# Side-chain swaps in a minibinder against a bacterial DUF1330 protein

The target was a bacterial DUF1330 domain-containing protein, with the sequence: MPKGYWINHVEEIIDQEAFGRYVTKVNALVERGEFKMIAIGPVAKTQIGAKDMQFAAVAEFETFEKAMSFKSHPDYVDALNEMGDDETKVVKRTSCVVSG

The starting design was a minibinder of 63 residues: MKPKIRVLKVQRKEFEDGKIVTIITVVVTYPNGRERGKVLQVIRDGKKVTTIFFFVDLDAVLQ

The site combined a helical stretch of the target, from Q16 to E31, with strand residues that included K36 to P42, Q54 and F55. The binder laid its fourth strand against the helical stretch, while its other strands and the loop after the fourth met the rest of the site. All structures and outcomes described here were computed, and none was measured. Each step applied one or more swaps to the running best and was compared with it.

## Step 1. T50K

T50K was predicted to leave the binder's hold on the target looser than in the starting design. On the binder's fourth strand, T50 had packed against target Q16 and hydrogen-bonded to it. The variant could not be placed reliably, so its contacts were unknown, but a long, charged lysine may have fitted poorly where a short hydroxyl side chain had been. The swap was dropped.

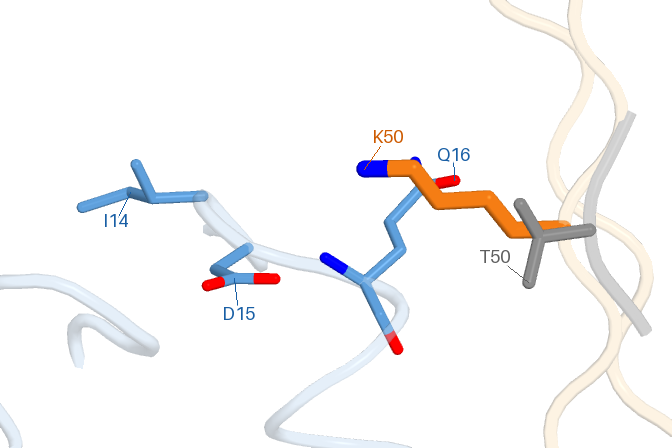
T50K, overlaid on the earlier design's pose near target I14, D15 and Q16, with the old side chain gray, the new one orange and target residues blue. In every panel, a dashed line is a polar contact in that particular model; the text goes by what most predictions agree on, which may be fewer bonds.

## Step 2. F54A+F55Y

According to the model, F54A+F55Y weakened the interface. Binder F54 had rested on target V23 and I40, while binder F55 lay against target N27, V30 and E31 and formed a backbone hydrogen bond to N27. No dependable pose emerged for the variant. Removing the ring from a hydrophobic patch was a plausible cause, although the two swaps were not separated. Neither was retained.

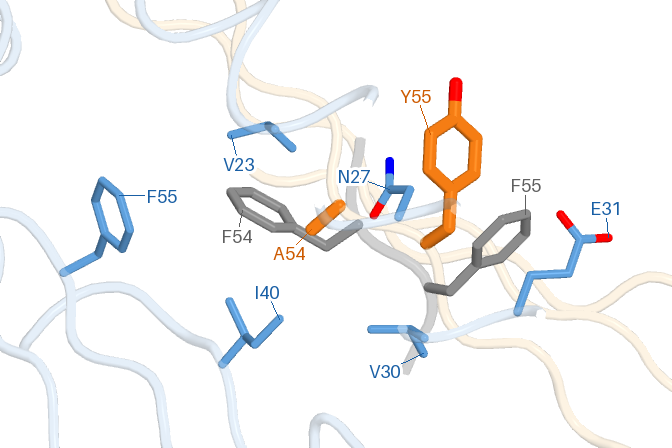
F54A+F55Y, overlaid on the earlier design's pose, with target V23, N27, V30, E31, I40 and F55.

## Step 3. F53P+D57N

With F53P+D57N, the predicted interaction was essentially undisturbed. Binder P53 kept the backbone hydrogen bond to target N27, and binder N57, in the loop, kept both the packing against target K36 and the backbone pairing with target M37. Main-chain bonds can survive a change of side chain in this way. Elsewhere, gains such as a salt bridge from binder K48 to target E17 may have offset losses such as the bond from binder T50 to target Q16. The starting design remained the running best.

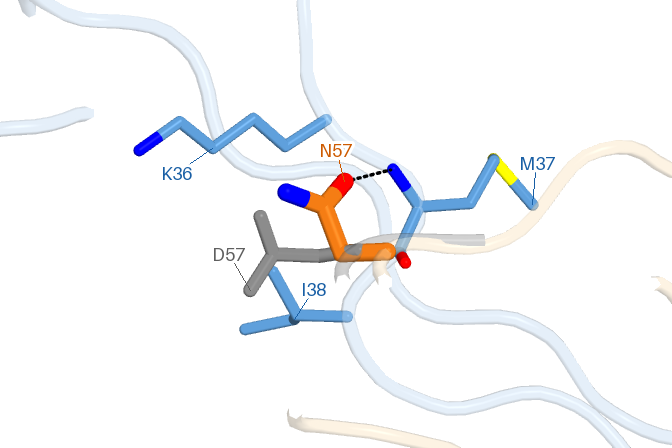
D57N beside target K36, M37 and I38.

## Step 4. F53T

F53T left the computed hold on the target far tighter, and the variant became the running best. The position itself made the same backbone hydrogen bond to target N27 as before. The gains lay elsewhere: binder Q41 hydrogen-bonded to target Q54, binder I43 met target Q16, and binder K48 formed a salt bridge with target E17, although binder F55 lost target E31. Threonine is β-branched and favors strands, so it may have helped the sheet settle onto the site.

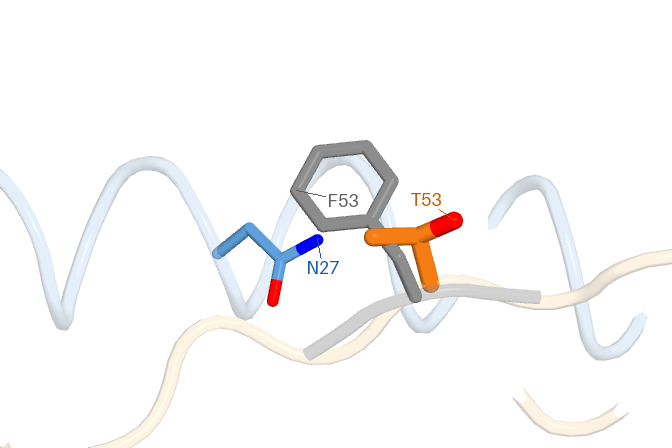
F53T beside target N27.

## Step 5. K48H

The model indicated that K48H weakened the interface. Lysine on the binder's fourth strand had paired with target E17, whereas the shorter, mostly neutral histidine found no lasting partner. Binder V21 and Q41 also lost contacts with target Q54, while binder R36 and F55 gained packing on target E31. The cost may have come from this wider shift as well as from the missing charge. K48 was kept.

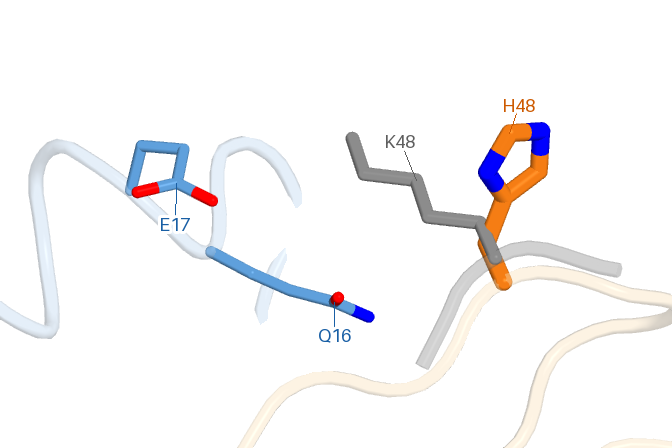
K48H near target Q16 and E17.

## Step 6. R36Q+F55I

Owing to R36Q+F55I, the modelled interaction was reinforced, and both swaps were carried forward. On the binder's third strand, Q36 replaced arginine's salt bridge to target E31 with a hydrogen bond. Binder I55 preserved the backbone bond to target N27 and the packing on N27 and V30, and also reached target E31. The two smaller side chains may have fitted together better around that glutamate, but neither could be credited alone.

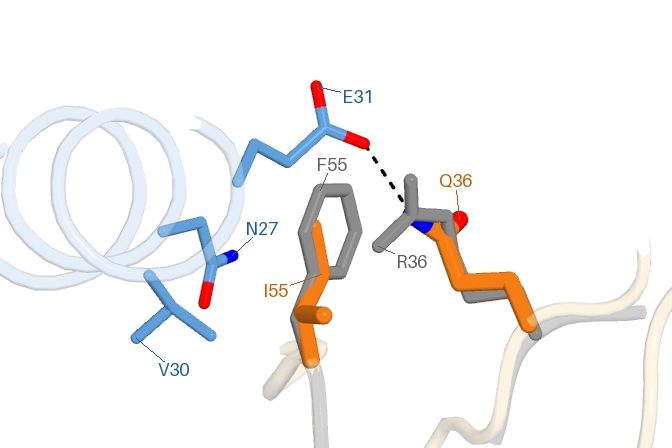
R36Q+F55I with target N27, V30 and E31.

## Step 7. I55W

I55W left the predicted hold far looser than that of the running best. Tryptophan maintained the backbone bond and still touched target N27 and E31, but it lost target V30, and binder Q36 no longer hydrogen-bonded to E31. The indole was probably too bulky to sit against this part of the helix without disturbing its neighbors. Isoleucine stayed.

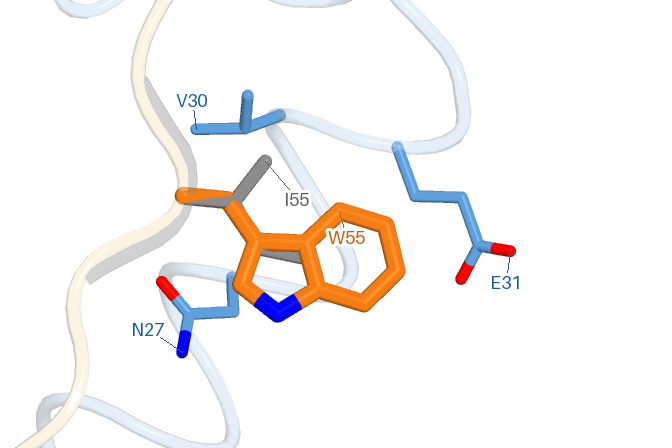
I55W against target N27, V30 and E31.

## Step 8. T50L

In the model, T50L weakened the interface. Leucine packed against target Q16 and E17 but could not supply threonine's hydrogen bond to Q16. The loss of a like-charge approach between binder D17 and target E12 did not compensate. Together with the lysine result, this suggested that a small polar side chain suited the position, and T50 was retained.

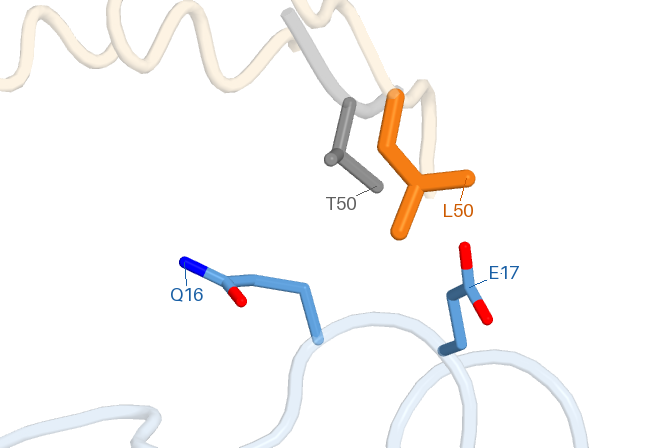
T50L beside target Q16 and E17.

## Step 9. Q41I+T53S

After Q41I+T53S, the computed interaction was much as before. On the binder's third strand, I41 gave up the hydrogen bond to target Q54 but still packed on target F55, and binder S53 kept the backbone bond to target N27. Surrounding contacts were traded: binder F15 gained target M53, for example, while binder K19 lost its salt bridge to target E12. The bond to Q54 therefore seemed dispensable in this setting. The running best was unchanged.

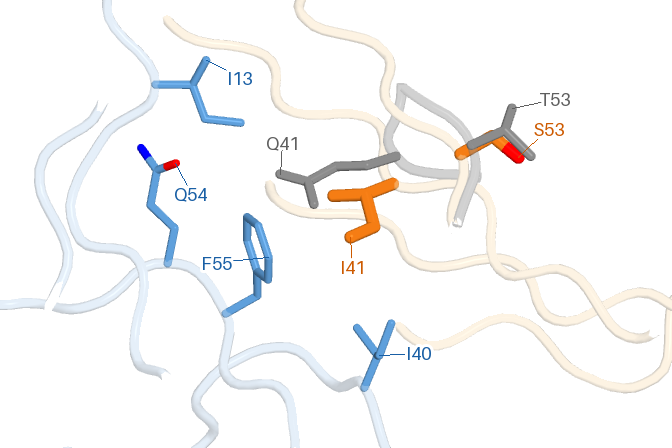
Q41I+T53S with target I13, I40, Q54 and F55.

## Step 10. I52W

I52W was predicted to leave the binder's grip far looser. In the middle of the fourth strand, binder I52 had fitted against target F19, G20 and V23. Tryptophan reached target I13 but left V23, and binder Q41 lost its bond to target Q54. Glycine leaves a shallow hollow on a helix, which probably accommodated a compact aliphatic group better than a broad ring. The swap was discarded.

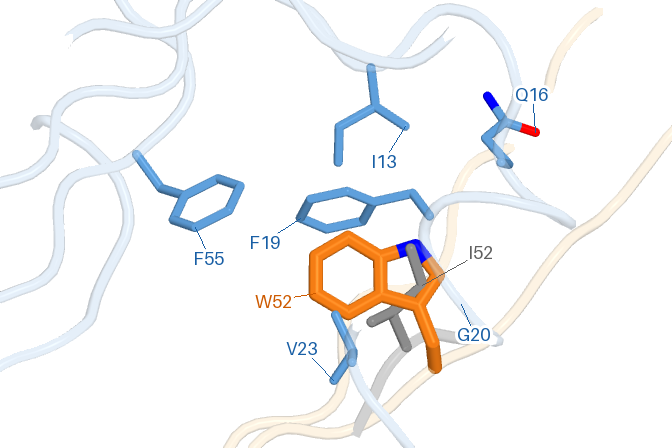
I52W among target I13, Q16, F19, G20, V23 and F55.

## Step 11. K48T

By the model's account, K48T left the interface intact. In the running best, binder K48 now only grazed target Q16 and E17, and threonine made no persistent contact. This may explain the contrast with K48H, which had been tried when the lysine still had a salt bridge to lose. The swap was not carried forward.

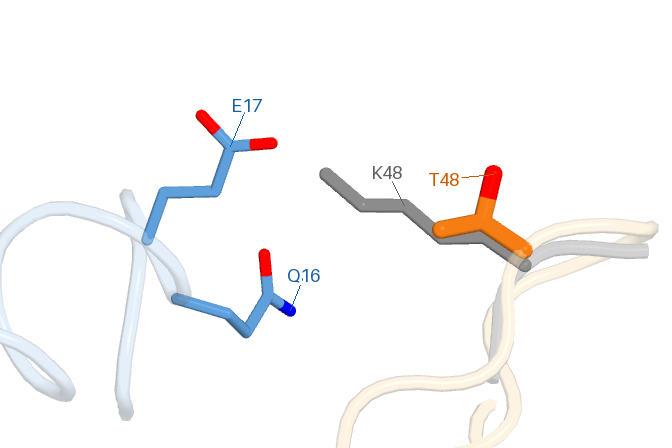
K48T near target Q16 and E17.

## Step 12. D57N

With D57N alone, the predicted interaction was undermined. Asparagine kept the backbone pairing with target M37 and the packing on target K36, and added target I38, while binder V21 lost target Q54. Removing a negative charge beside the target's lysine may have mattered. However, the same swap had carried no net cost alongside F53P in the starting design, so any such effect depended on context or had been masked. D57 remained.

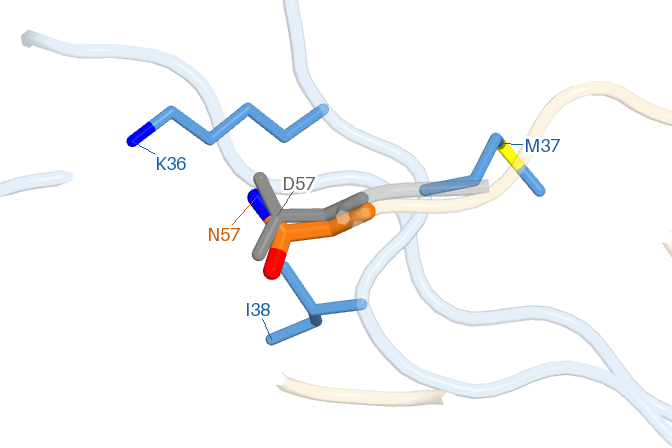
D57N with target K36, M37 and I38.

## Step 13. V21H

V21H left the modelled hold about as it was. Valine on the binder's second strand had packed against target Q54, which histidine only brushed. Binder I23 gained target F55, while the links from binder K19 to target E12 and from binder Q41 to target Q54 lapsed. The valine's contact appeared to be peripheral, and the running best stood.

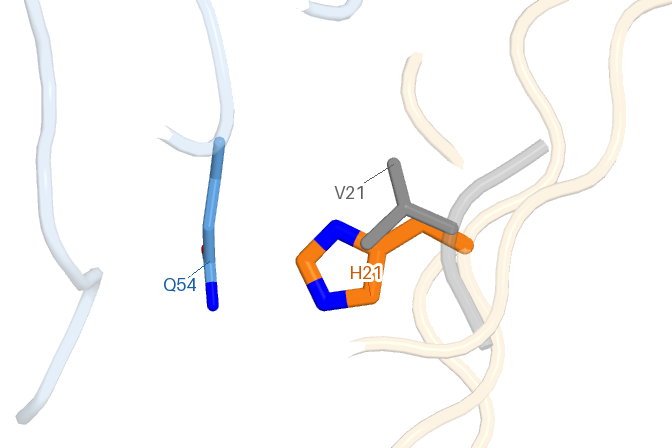
V21H beside target Q54.

## Step 14. Q36K

The model found that Q36K weakened the interface. The binder's new lysine formed a salt bridge with target E31 in place of glutamine's hydrogen bond, so the contacts alone did not explain the decline. Exposed salt bridges often repay little of the cost of desolvating and ordering a flexible side chain, a reading consistent with the earlier replacement of arginine here. Glutamine was kept.

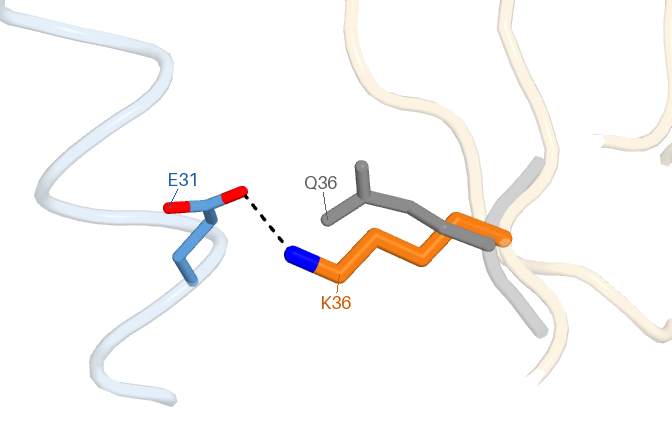
Q36K beside target E31.

## Step 15. Q41N

As a result of Q41N, the computed interaction was undermined. Asparagine, shorter by a methylene group, still hydrogen-bonded to target Q54 but no longer packed on target F55. Isoleucine had done the reverse and, alongside T53S, had been tolerated. The comparison suggested that reaching the target's aromatic ring mattered more than the hydrogen bond. Binder Q41 stayed.

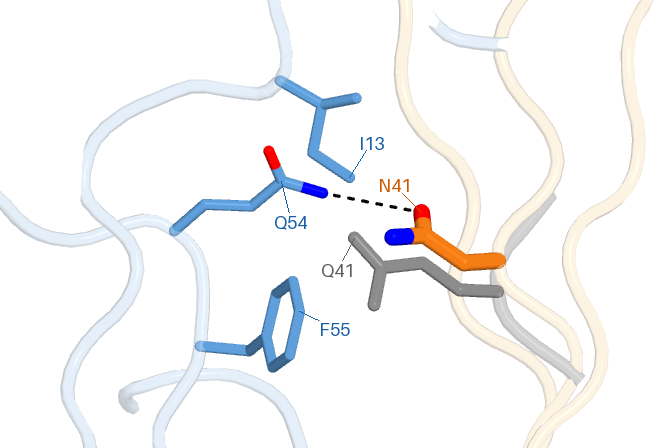
Q41N with target I13, Q54 and F55.

## Step 16. T53P+I55L

T53P+I55L left the predicted hold looser than that of the running best. Both binder positions kept their backbone bonds to target N27, but L55 lost its packing on target E31, and binder Q36 lost its hydrogen bond to the same residue. Each swap removed a β-branched residue from the fourth strand, which may have altered how it lay against the helix. Their effects could not be separated, and both were dropped.

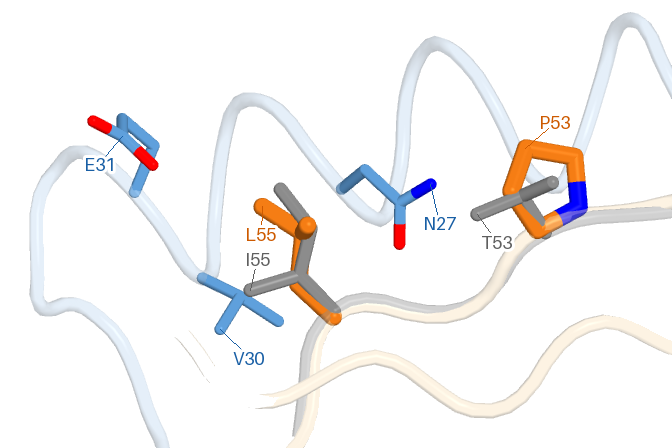
T53P+I55L against target N27, V30 and E31.

## Step 17. I23W

According to the model, I23W strengthened the interface, and the variant became the running best. On the binder's second strand, isoleucine had touched target G41 and P42. Tryptophan kept these contacts and extended to target I40 and F55. The flat indole presumably covered nonpolar surface beyond isoleucine's reach, outweighing the lost contacts of binder K19 with target E12 and of binder V21 with target Q54.

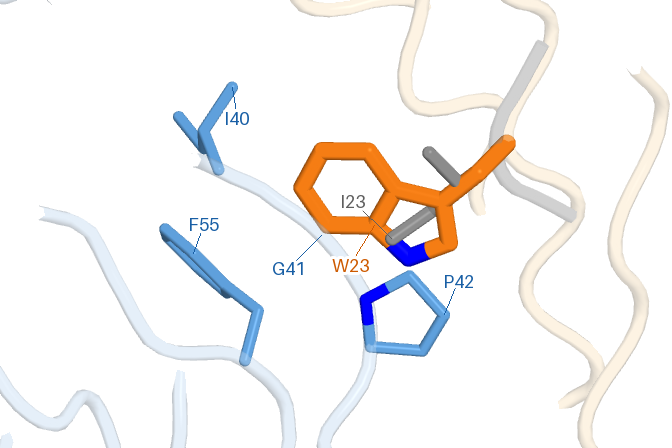
I23W with target I40, G41, P42 and F55.

## Step 18. V56I

Under V56I, the modelled interaction was largely undisturbed. Valine in the binder's loop had touched target M37 and I40, whereas isoleucine lay along target I38, A39 and I40. Binder W23 meanwhile lost target I40. The extra carbon seemed to redistribute hydrophobic packing without improving it, and valine was retained.

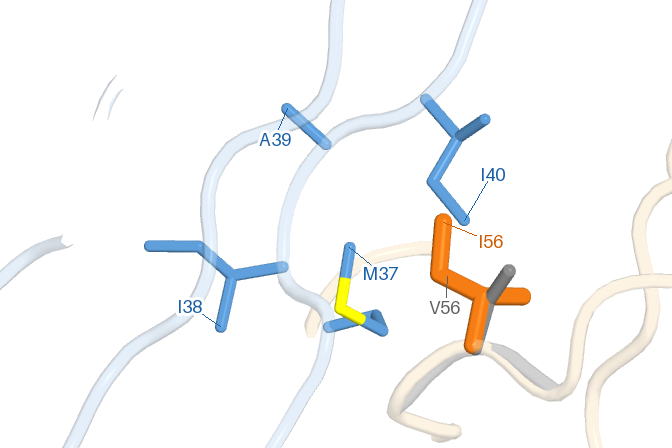
V56I beside target M37, I38, A39 and I40.

## Step 19. W23L+I52F

W23L+I52F was predicted to loosen the binder's hold. Binder L23 still covered target I40, G41 and P42 but lost target F55. Binder F52 gained target I13 and Q16 and, like tryptophan before it, left target V23. Binder I43 lost its packing on target Q16, and binder T50 its hydrogen bond there. Either swap could have been responsible, and neither was adopted.

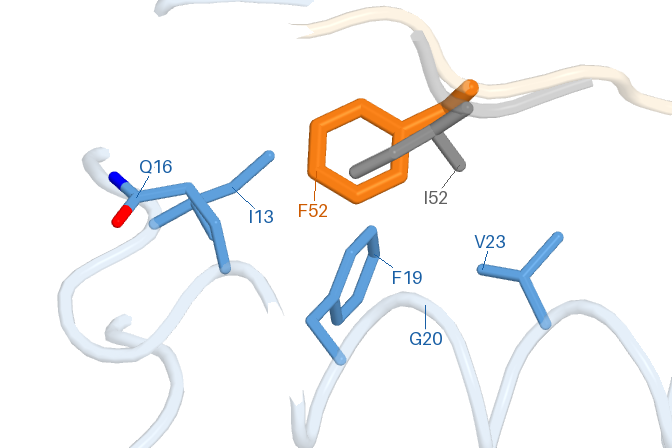
I52F among target I13, Q16, F19, G20 and V23.

## The final design and what the predictions favored

The best design overall carried I23W+R36Q+F53T+F55I. It ranked far above the start in predicted binding, and its interface was modelled with confidence.

Its sequence was: MKPKIRVLKVQRKEFEDGKIVTWITVVVTYPNGREQGKVLQVIRDGKKVTTITFIVDLDAVLQ

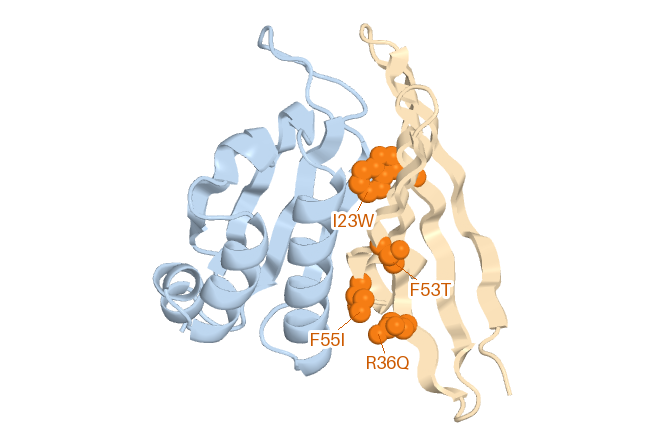
The whole final complex, with the target pale blue, the binder pale orange and the side chains that differ from the start as orange spheres.

The predictions favored a binder whose fourth strand fitted closely along the target's helical stretch. This meant a small hydrogen-bonding residue at binder position 50 for target Q16, a compact aliphatic one at 52 for target F19, G20 and V23, and isoleucine at 55 for target N27, V30 and E31. Threonine was favored at binder position 53, although its bond to the target ran through the backbone. Binder F54 bridged target V23, I40 and F55, but its contribution was never isolated.

Beyond that strand, the predictions favored a large aromatic at binder position 23 over target I40 to P42 and F55, and a side chain at 41 able to reach the same phenylalanine. They also preferred neutral glutamine at binder position 36 opposite target E31 and, less consistently, aspartate at 57 beside target K36. Binder positions 21 and 56 tolerated the swaps tried, while 48 gave mixed results. The changes to avoid, by these predictions, were above all tryptophan at binder positions 52 and 55, followed by lysine or leucine at 50, lysine at 36 and asparagine at 41.